Mutating a nanobody against a sigma-70 region 4 domain protein

The target was an RNA polymerase sigma-70 region 4 domain-containing protein from Nitrospirota, possibly just one domain of it: MAEKWYDDLPDDAFLTETDKAYEKAVSTIRDGLNKGLDFDSACAAIEAKNEEMRRHIIDDMLKVLIAEEHFTKNVTLAELAEKLKVSADRLESAKAEMLEDVKNSSIKAFYKSLKPGNA

The starting binder was a nanobody (VHH) of 119 residues: EVQLVESGGGLVQPGGSLRLSCAASGFILIAYRMSWVRQAPGKGLEWVSYIYGFSGYINYADSVKGRFTISRDNSKNTLYLQMNSLRAEDTASYYCARRSITSGGGLVWGQGTLVTVSS

Here is the predicted structure of the unmutated complex.
Amino acid sequence: MAEKWYDDLPDDAFLTETDKAYEKAVSTIRDGLNKGLDFDSACAAIEAKNEEMRRHIIDDMLKVLIAEEHFTKNVTLAELAEKLKVSADRLESAKAEMLEDVKNSSIKAFYKSLKPGNA
Amino acid sequence: EVQLVESGGGLVQPGGSLRLSCAASGFILIAYRMSWVRQAPGKGLEWVSYIYGFSGYINYADSVKGRFTISRDNSKNTLYLQMNSLRAEDTASYYCARRSITSGGGLVWGQGTLVTVSS
């Protein structure tokens, strides 16, 4: 089997400055949550180039948490709202945006297939 | 299994247009940072454009700004690069790449598609 051309590249190959900022910000948010901070407090410590980028990072992270907890682990949005200390309305709005992005039934089936566990 | 398959490359005249496609399988495209990267003959790799996660935050390299447009079709789980006003220096193999929003590592690449801009 032929070796793939990228096998010898370091894991950080082609990290743009934006990529590095995103990775650092995500790590900061997760560390804060693991220490018991609410979501907004965990996000307060991130660094971003500007407010637009900051909003994108925070929005992405909230939606990633919905994907990881709600869709993958079947945590209800009410339970997730309690855990993160965010309003249920905020999570419902974020979930609605995620579902609007996935409109095709084949995409919905694909999205479902990434969900671990049975239920 | 996670896979990225690029297509749409070919021979085109200067000033022409091409649209590259990157079909993703094994994961939901919008949950990740997606990038286009290129390698000109005899040159190093150069990032071209990226689009981030659910938020859709977009950036471009200065060399392509205003000429190239990154986009995605969630119903087809496919990333696109619309390339307009092509120049000889755009000649390269073009690769799409996936990077996790939430964890380091896990960089995945396609096999690339060749774009040749020549008279």

The site on the target was mostly helical. The nanobody's framework covered target W5, Y6 and a loop carrying F14 and T16, while CDR2 lay across target T18 to Y22 and E52 to V64. CDR1 reached target D19 and E23 on one side and D101, V102 and F110 on the other, and CDR3 touched target D11, L15, E23, V26 and V64.

Every verdict on binding here came from scoring predicted structures, so neither structures nor outcomes were measured. Each mutant was compared with the baseline, meaning the best design up to that point. Numbering is sequential along each chain and follows no antibody scheme.

1. R99N changed a CDR3 arginine that formed a salt bridge with target E23, hydrogen-bonded to the backbone of target D11 and rested against target L15. The mutant came out behind in the prediction and was dropped. It could not be placed on the target with confidence. Asparagine is short and neutral, so it probably could not span the same partners.

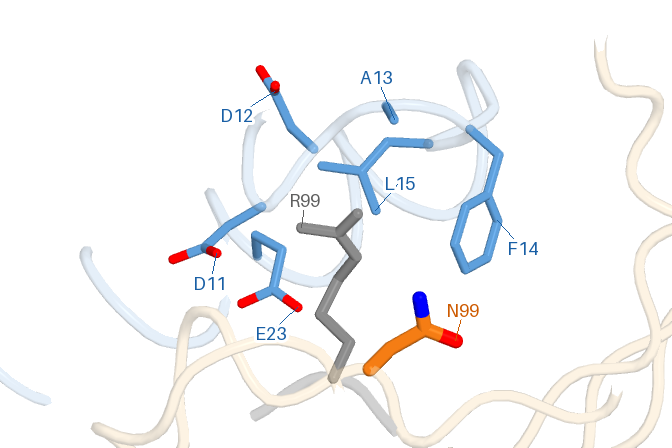
R99N near target D11, L15 and E23, with the old side chain in gray, the new one in orange and target residues in blue. Dashes in these pictures mark polar contacts in a single prediction; the description keeps to bonds found in a majority of the models.

2. I101T put a small polar residue in CDR3 where isoleucine had leaned on target V64. This was predicted to be harmful, and I101 stayed. No reliable pose emerged, so a loss of hydrophobic surface is only a guess at the cause.

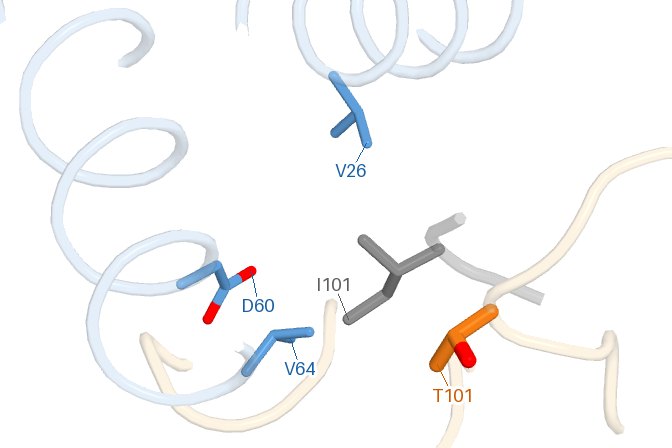
I101T with target V26, D60 and V64.

3. R99M tried a long, uncharged side chain in place of the arginine that linked target D11, L15 and E23. By the model, this mutant was less likely to bind, and the starting design remained the baseline. Its placement was again uncertain. Length alone apparently could not replace arginine's charged, hydrogen-bonding tip.

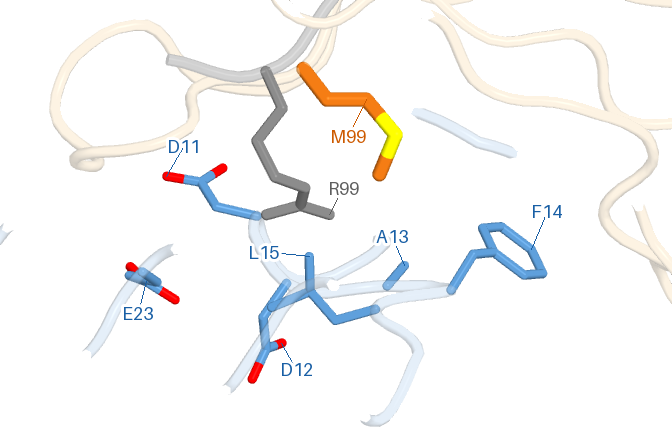
R99M beside target D11 to L15 and E23.

4. A31F added a ring at a CDR1 position where alanine had made no consistent contact. The mutant came out ahead in the prediction and became the baseline. F31 nestled against target F110, S113 and L114, probably filling a largely hydrophobic space beyond alanine's reach. Elsewhere, binder W109 picked up target L9, binder N74 lost its hydrogen bond to target D101, and binder I101 left target V64.

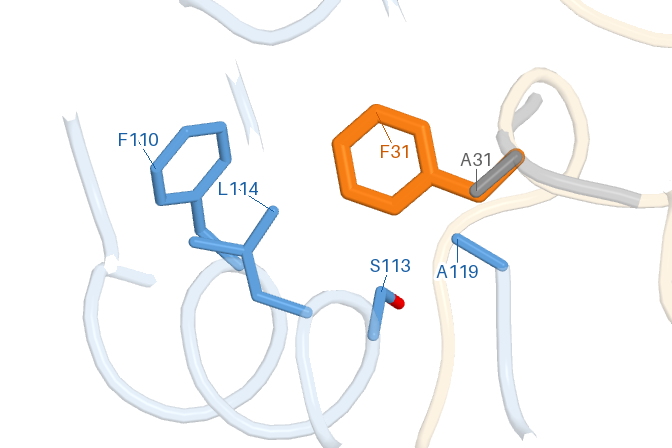
A31F with target F110, S113 and L114.

5. I30K placed a positive charge in CDR1 where isoleucine had touched target D101 and V102. The mutation was predicted to be helpful and was carried forward with F31. K30 lay against target M98 and hydrogen-bonded to the backbones of target E97, M98 and E100. Lysine's amino group suits backbone carbonyls, particularly in an acidic stretch, which may explain the gain. Contact with target V64 also passed from binder F54 to binder I101.

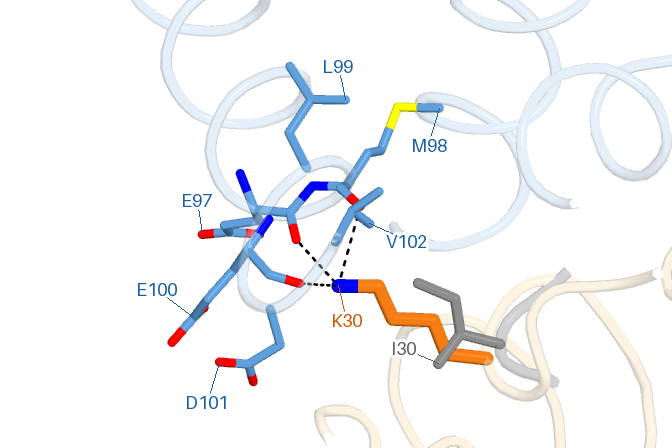
I30K beside target E97 to V102.

6. S103A removed the hydroxyl from a CDR3 serine that had no lasting contact with the target. The prediction put it behind the baseline, so serine was kept. Alanine found no partner either, and the contacts did not explain the result.

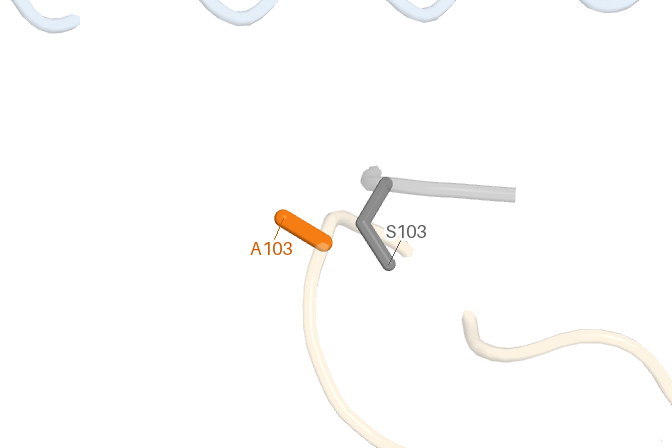
S103A, with no target residue close enough to be drawn.

7. G106P replaced a CDR3 glycine that only grazed target D11 and A119. The model rated this mutant far less likely to bind, and it was discarded. P106 held no contact, binder I101 lost target V64, and binder S100 gained a hydrogen bond to the backbone of target G117. Those changes seem small for such a drop; proline may have blocked a loop shape that glycine allowed.

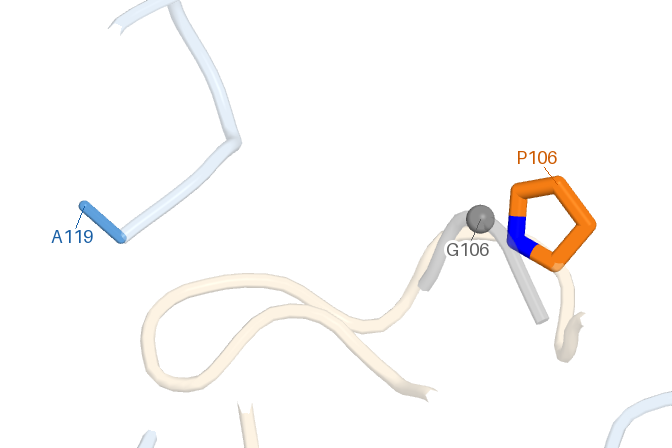
G106P with target A119.

8. K30S/Y50T shortened two side chains. K30 in CDR1 had bonded to the backbones of target E97, M98 and E100, while Y50 in CDR2 had covered target T16 and T18 and hydrogen-bonded to the latter. The pair came out ahead in the prediction, giving a baseline with S30, F31 and T50. S30 hydrogen-bonded to target D101, and T50 had no regular partner. Binder F31, R33 and V37 gained packing against target M98, E23 and F14 respectively, while binder I101 lost target V64. Smaller residues may have let their neighbours settle closer, but neither mutation was tested alone, so the credit cannot be divided.

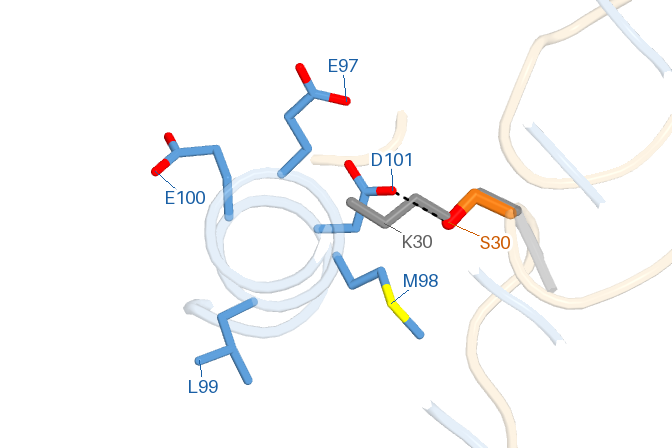
K30S beside target E97 to D101.

9. F54Y added a hydroxyl to a CDR2 ring that sat against target D60, K63, V64 and M98, with its backbone hydrogen-bonded to D60. The change was predicted to be harmless but no better, so F54 stayed. Tyrosine reproduced all those contacts, suggesting that the ring did the work and the hydroxyl was merely tolerated.

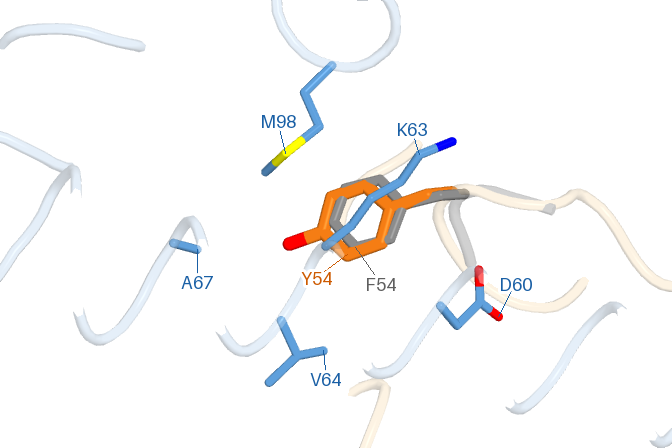
F54Y among target D60, K63, V64 and M98.

10. S30D/F31G altered the serine bonded to target D101 and the phenylalanine lying on target M98, V102, F110 and S113. This mutant fell behind in the prediction and was not kept. D30 put a negative charge near target D101, and G31 made no persistent contact. A few other interactions went too, including the hydrogen bond from binder S75 to target N104. Repulsion and lost packing were both plausible causes.

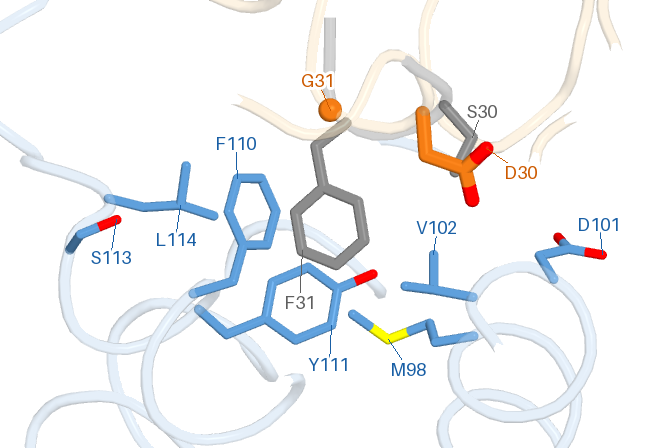
S30D/F31G with target M98, D101, V102, F110 and S113.

11. Y57R exchanged a CDR2 tyrosine that lay along target E52, M53 and H56 for arginine. It was predicted to be very harmful, and the baseline stood. Of those partners, R57 kept only H56 and formed no salt bridge with E52. In CDR1, F31 and Y32 both lost target S113, and F31 lost target V102, although new contacts appeared at target W5 and V64. A flat ring probably fitted this helix face better than a flexible, charged chain.

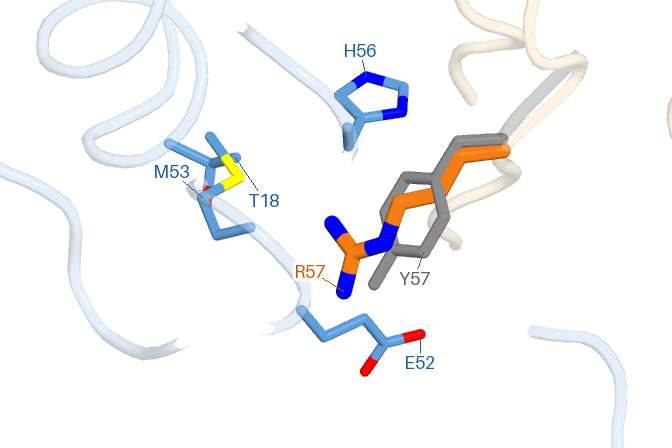
Y57R near target E52, M53 and H56, with the old binder laid onto the new pose.

12. I28V trimmed a CDR1 isoleucine that touched target D101, V102, S105, A109 and F110 and made a backbone hydrogen bond to target S113. The mutant came out about level in the prediction, leaving I28 in place. V28 packed only against target V102 and S113 but kept the hydrogen bond, so the wider reach of isoleucine seemed dispensable.

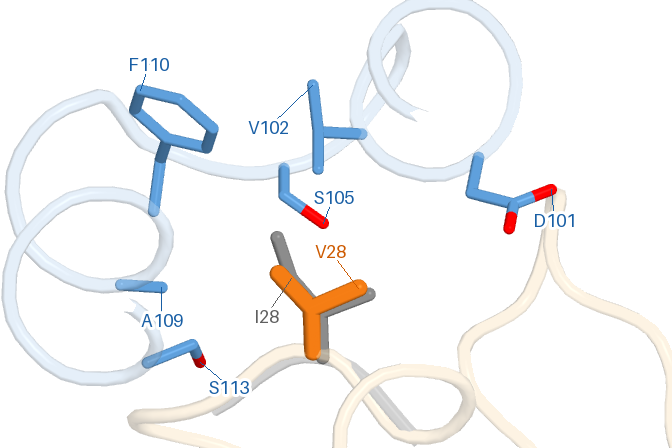
I28V with target D101, V102, S105, A109, F110 and S113.

13. F31E/R33E put two acids into CDR1. F31 had contacted target M98, V102, F110 and S113, and R33 had formed salt bridges with target D19 and E23. Binding became far less likely by the model, and both mutations were dropped. The nanobody shifted, with E31 just brushing target A67 and Y111 and E33 holding nothing. Binder I28 and S30 lost their hydrogen bonds as well. Charging a hydrophobic contact and facing acids with an acid could each have hurt.

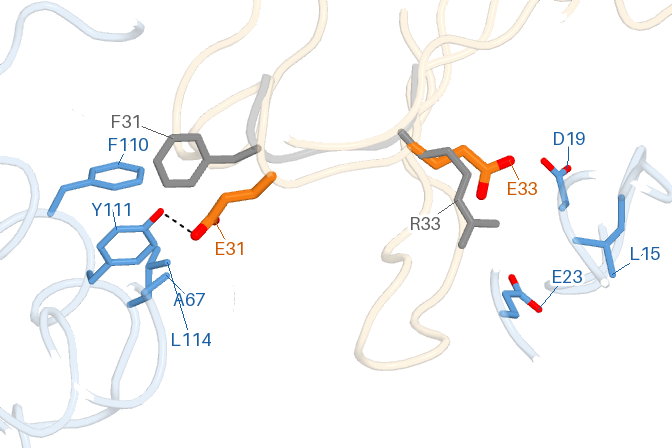
F31E/R33E with target D19, E23, A67, F110 and Y111.

14. F31L/Y32E replaced the same ring, lying between target M98 and S113, along with its neighbour Y32, which touched target S113. The prediction placed this mutant behind, so the baseline was unchanged. In a shifted pose, L31 met target V64 and E32 had no stable contact. Binder I28 and S30 again lost their hydrogen bonds, while new contacts formed with target Y22, R30 and D101. Leucine may have been a poor substitute for the ring, but the added acid could equally have been responsible.

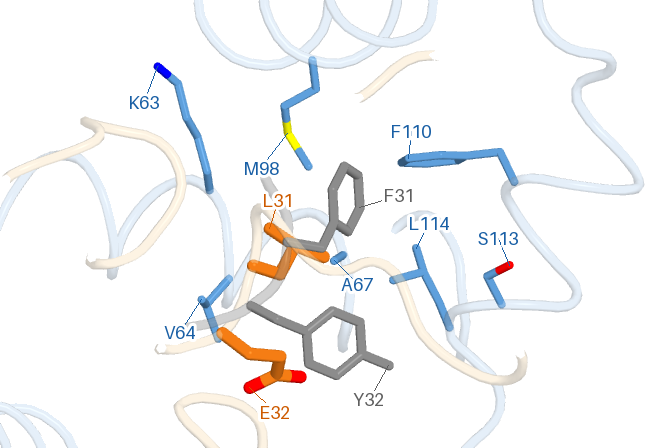
F31L/Y32E with target V64, M98, F110 and S113.

15. F54L swapped the CDR2 ring on target D60, K63, V64 and M98 for a smaller, branched side chain. This was predicted to be harmful, and F54 was retained. L54 kept the backbone hydrogen bond and still met target K63 and M98, but no longer packed against D60 or V64. Since tyrosine had been tolerated, the position seemed to need the breadth of an aromatic ring.

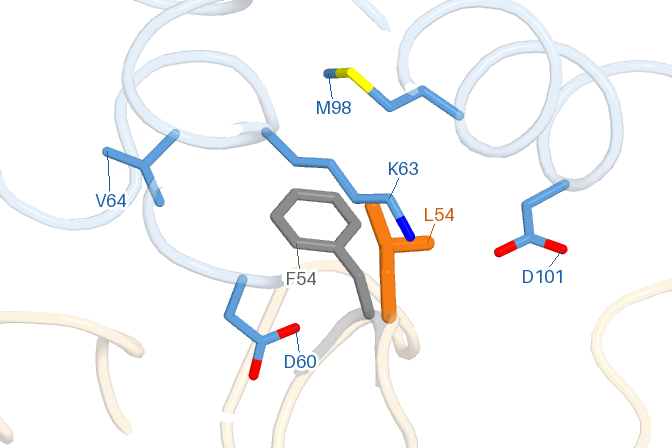
F54L among target D60, K63, V64 and M98.

16. F27V/G104S changed two residues at the rim: F27 in CDR1 skimmed target A109 and S113, and G104 in CDR3 skimmed target D11 and E23. The model found the mutant about as likely to bind as the baseline, and it was not adopted. V27 remained peripheral, while S104 met target L15 and made a backbone hydrogen bond to target E23. Either these additions were worth little or the two mutations offset each other.

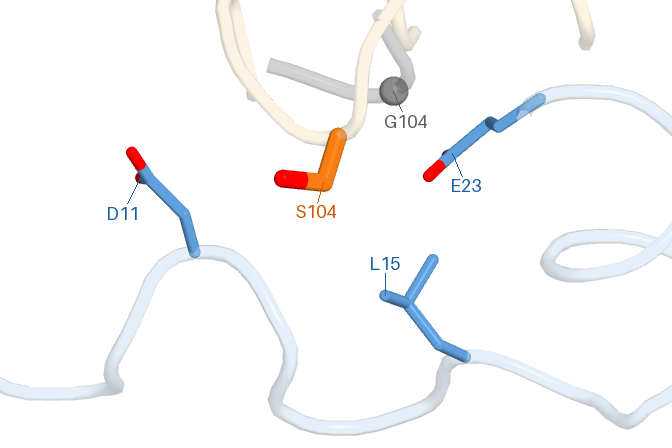
G104S with target D11, L15 and E23.

17. Y57F took the hydroxyl off the tyrosine lying along target E52, M53 and H56. It was predicted to be harmless, with no gain to justify replacing Y57. F57 kept all three partners, with minor changes elsewhere. Taken with the arginine mutant, this pointed to the ring as the useful part.

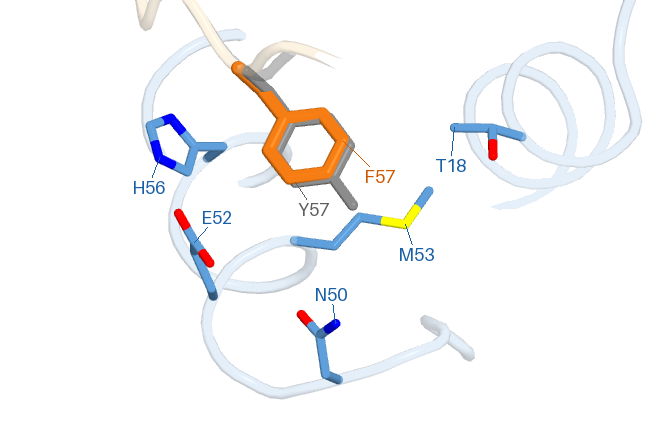
Y57F near target E52, M53 and H56.

18. A97S added a hydroxyl at the base of CDR3, where alanine touched target F14. The prediction was essentially unchanged, and A97 stayed. S97 did not hold that contact, and binder Y95 lost target Y6. Target F14 had several other binder residues around it, which may have made the loss cheap.

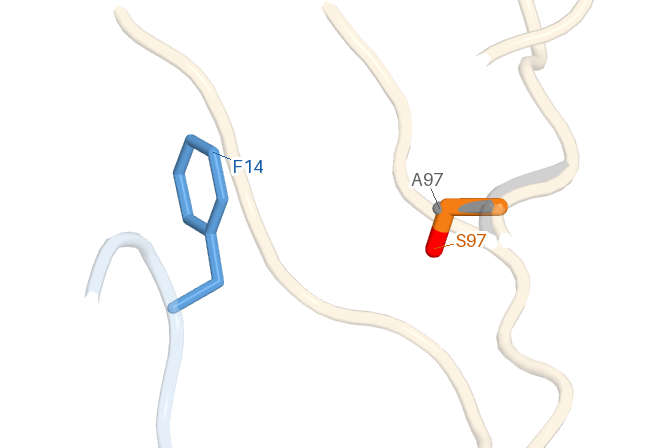
A97S beside target F14.

19. R99V replaced the CDR3 arginine, which in this baseline hydrogen-bonded to the backbones of target D11 and A13 and lay against target F14 and L15. The mutant came out far behind in the prediction and was rejected. V99 had no steady partner, binder W47 and A97 lost target F14, and binder F31 lost target M98. Arginine probably pinned this target loop in a way that valine, like asparagine and methionine, could not.

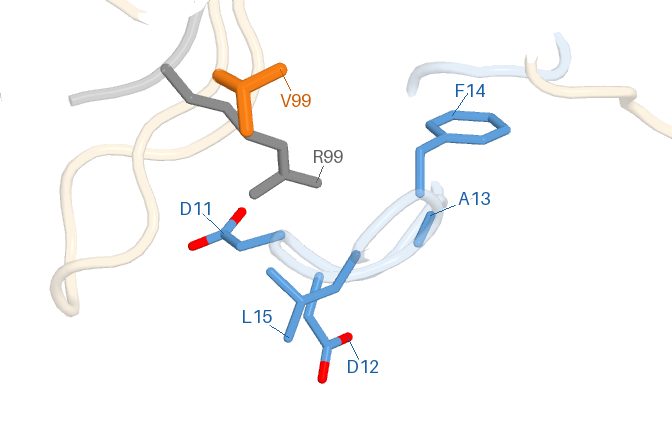
R99V beside target D11 to L15.

The best design overall was mutant 8, which differed from the start by I30S/A31F/Y50T. It came out far ahead of the starting nanobody in the prediction, with a confidently modelled interface.

Its sequence was: EVQLVESGGGLVQPGGSLRLSCAASGFILSFYRMSWVRQAPGKGLEWVSTIYGFSGYINYADSVKGRFTISRDNSKNTLYLQMNSLRAEDTASYYCARRSITSGGGLVWGQGTLVTVSS

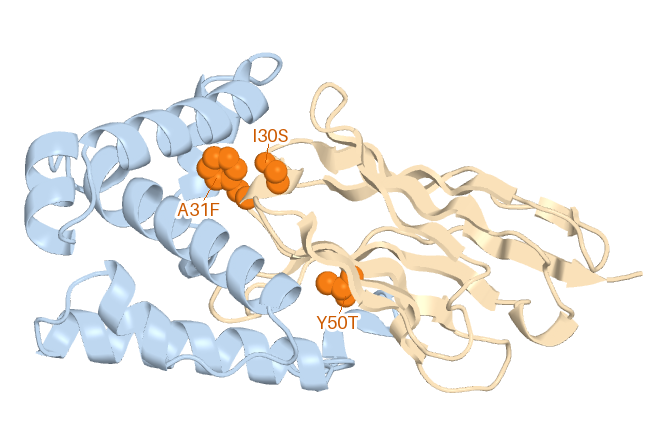
The whole final complex, with the target in pale blue, the binder in pale orange and the I30S/A31F/Y50T side chains as orange spheres.

Against this target, the predictions favored aromatic rings at three binder positions. Phenylalanine at 31 reached the patch around target M98, V102 and F110. Either phenylalanine or tyrosine served at 54, against target D60, K63, V64 and M98, and at 57, against target E52, M53 and H56. The predictions also favored arginine at binder 99, bonding to the target loop around D11. Binder R33 paired with target D19 and E23, though it was never changed alone. Hydrophobic framework residues covered target W5, Y6 and F14, but their importance went untested.

At binder 30, the favored side chains could donate a hydrogen bond: lysine, or serine together with threonine at 50. Binder 28 and 97 tolerated conservative changes, as did 27 and 104 when mutated as a pair. The predictions argued against replacing binder R99, removing the rings at 54 or 57, and, on the evidence of double mutants only, giving up F31 or putting acids at 30 to 33. They also favored leaving binder I101, S103 and G106 alone, with proline at 106 especially costly, even though these CDR3 residues made little or no direct contact.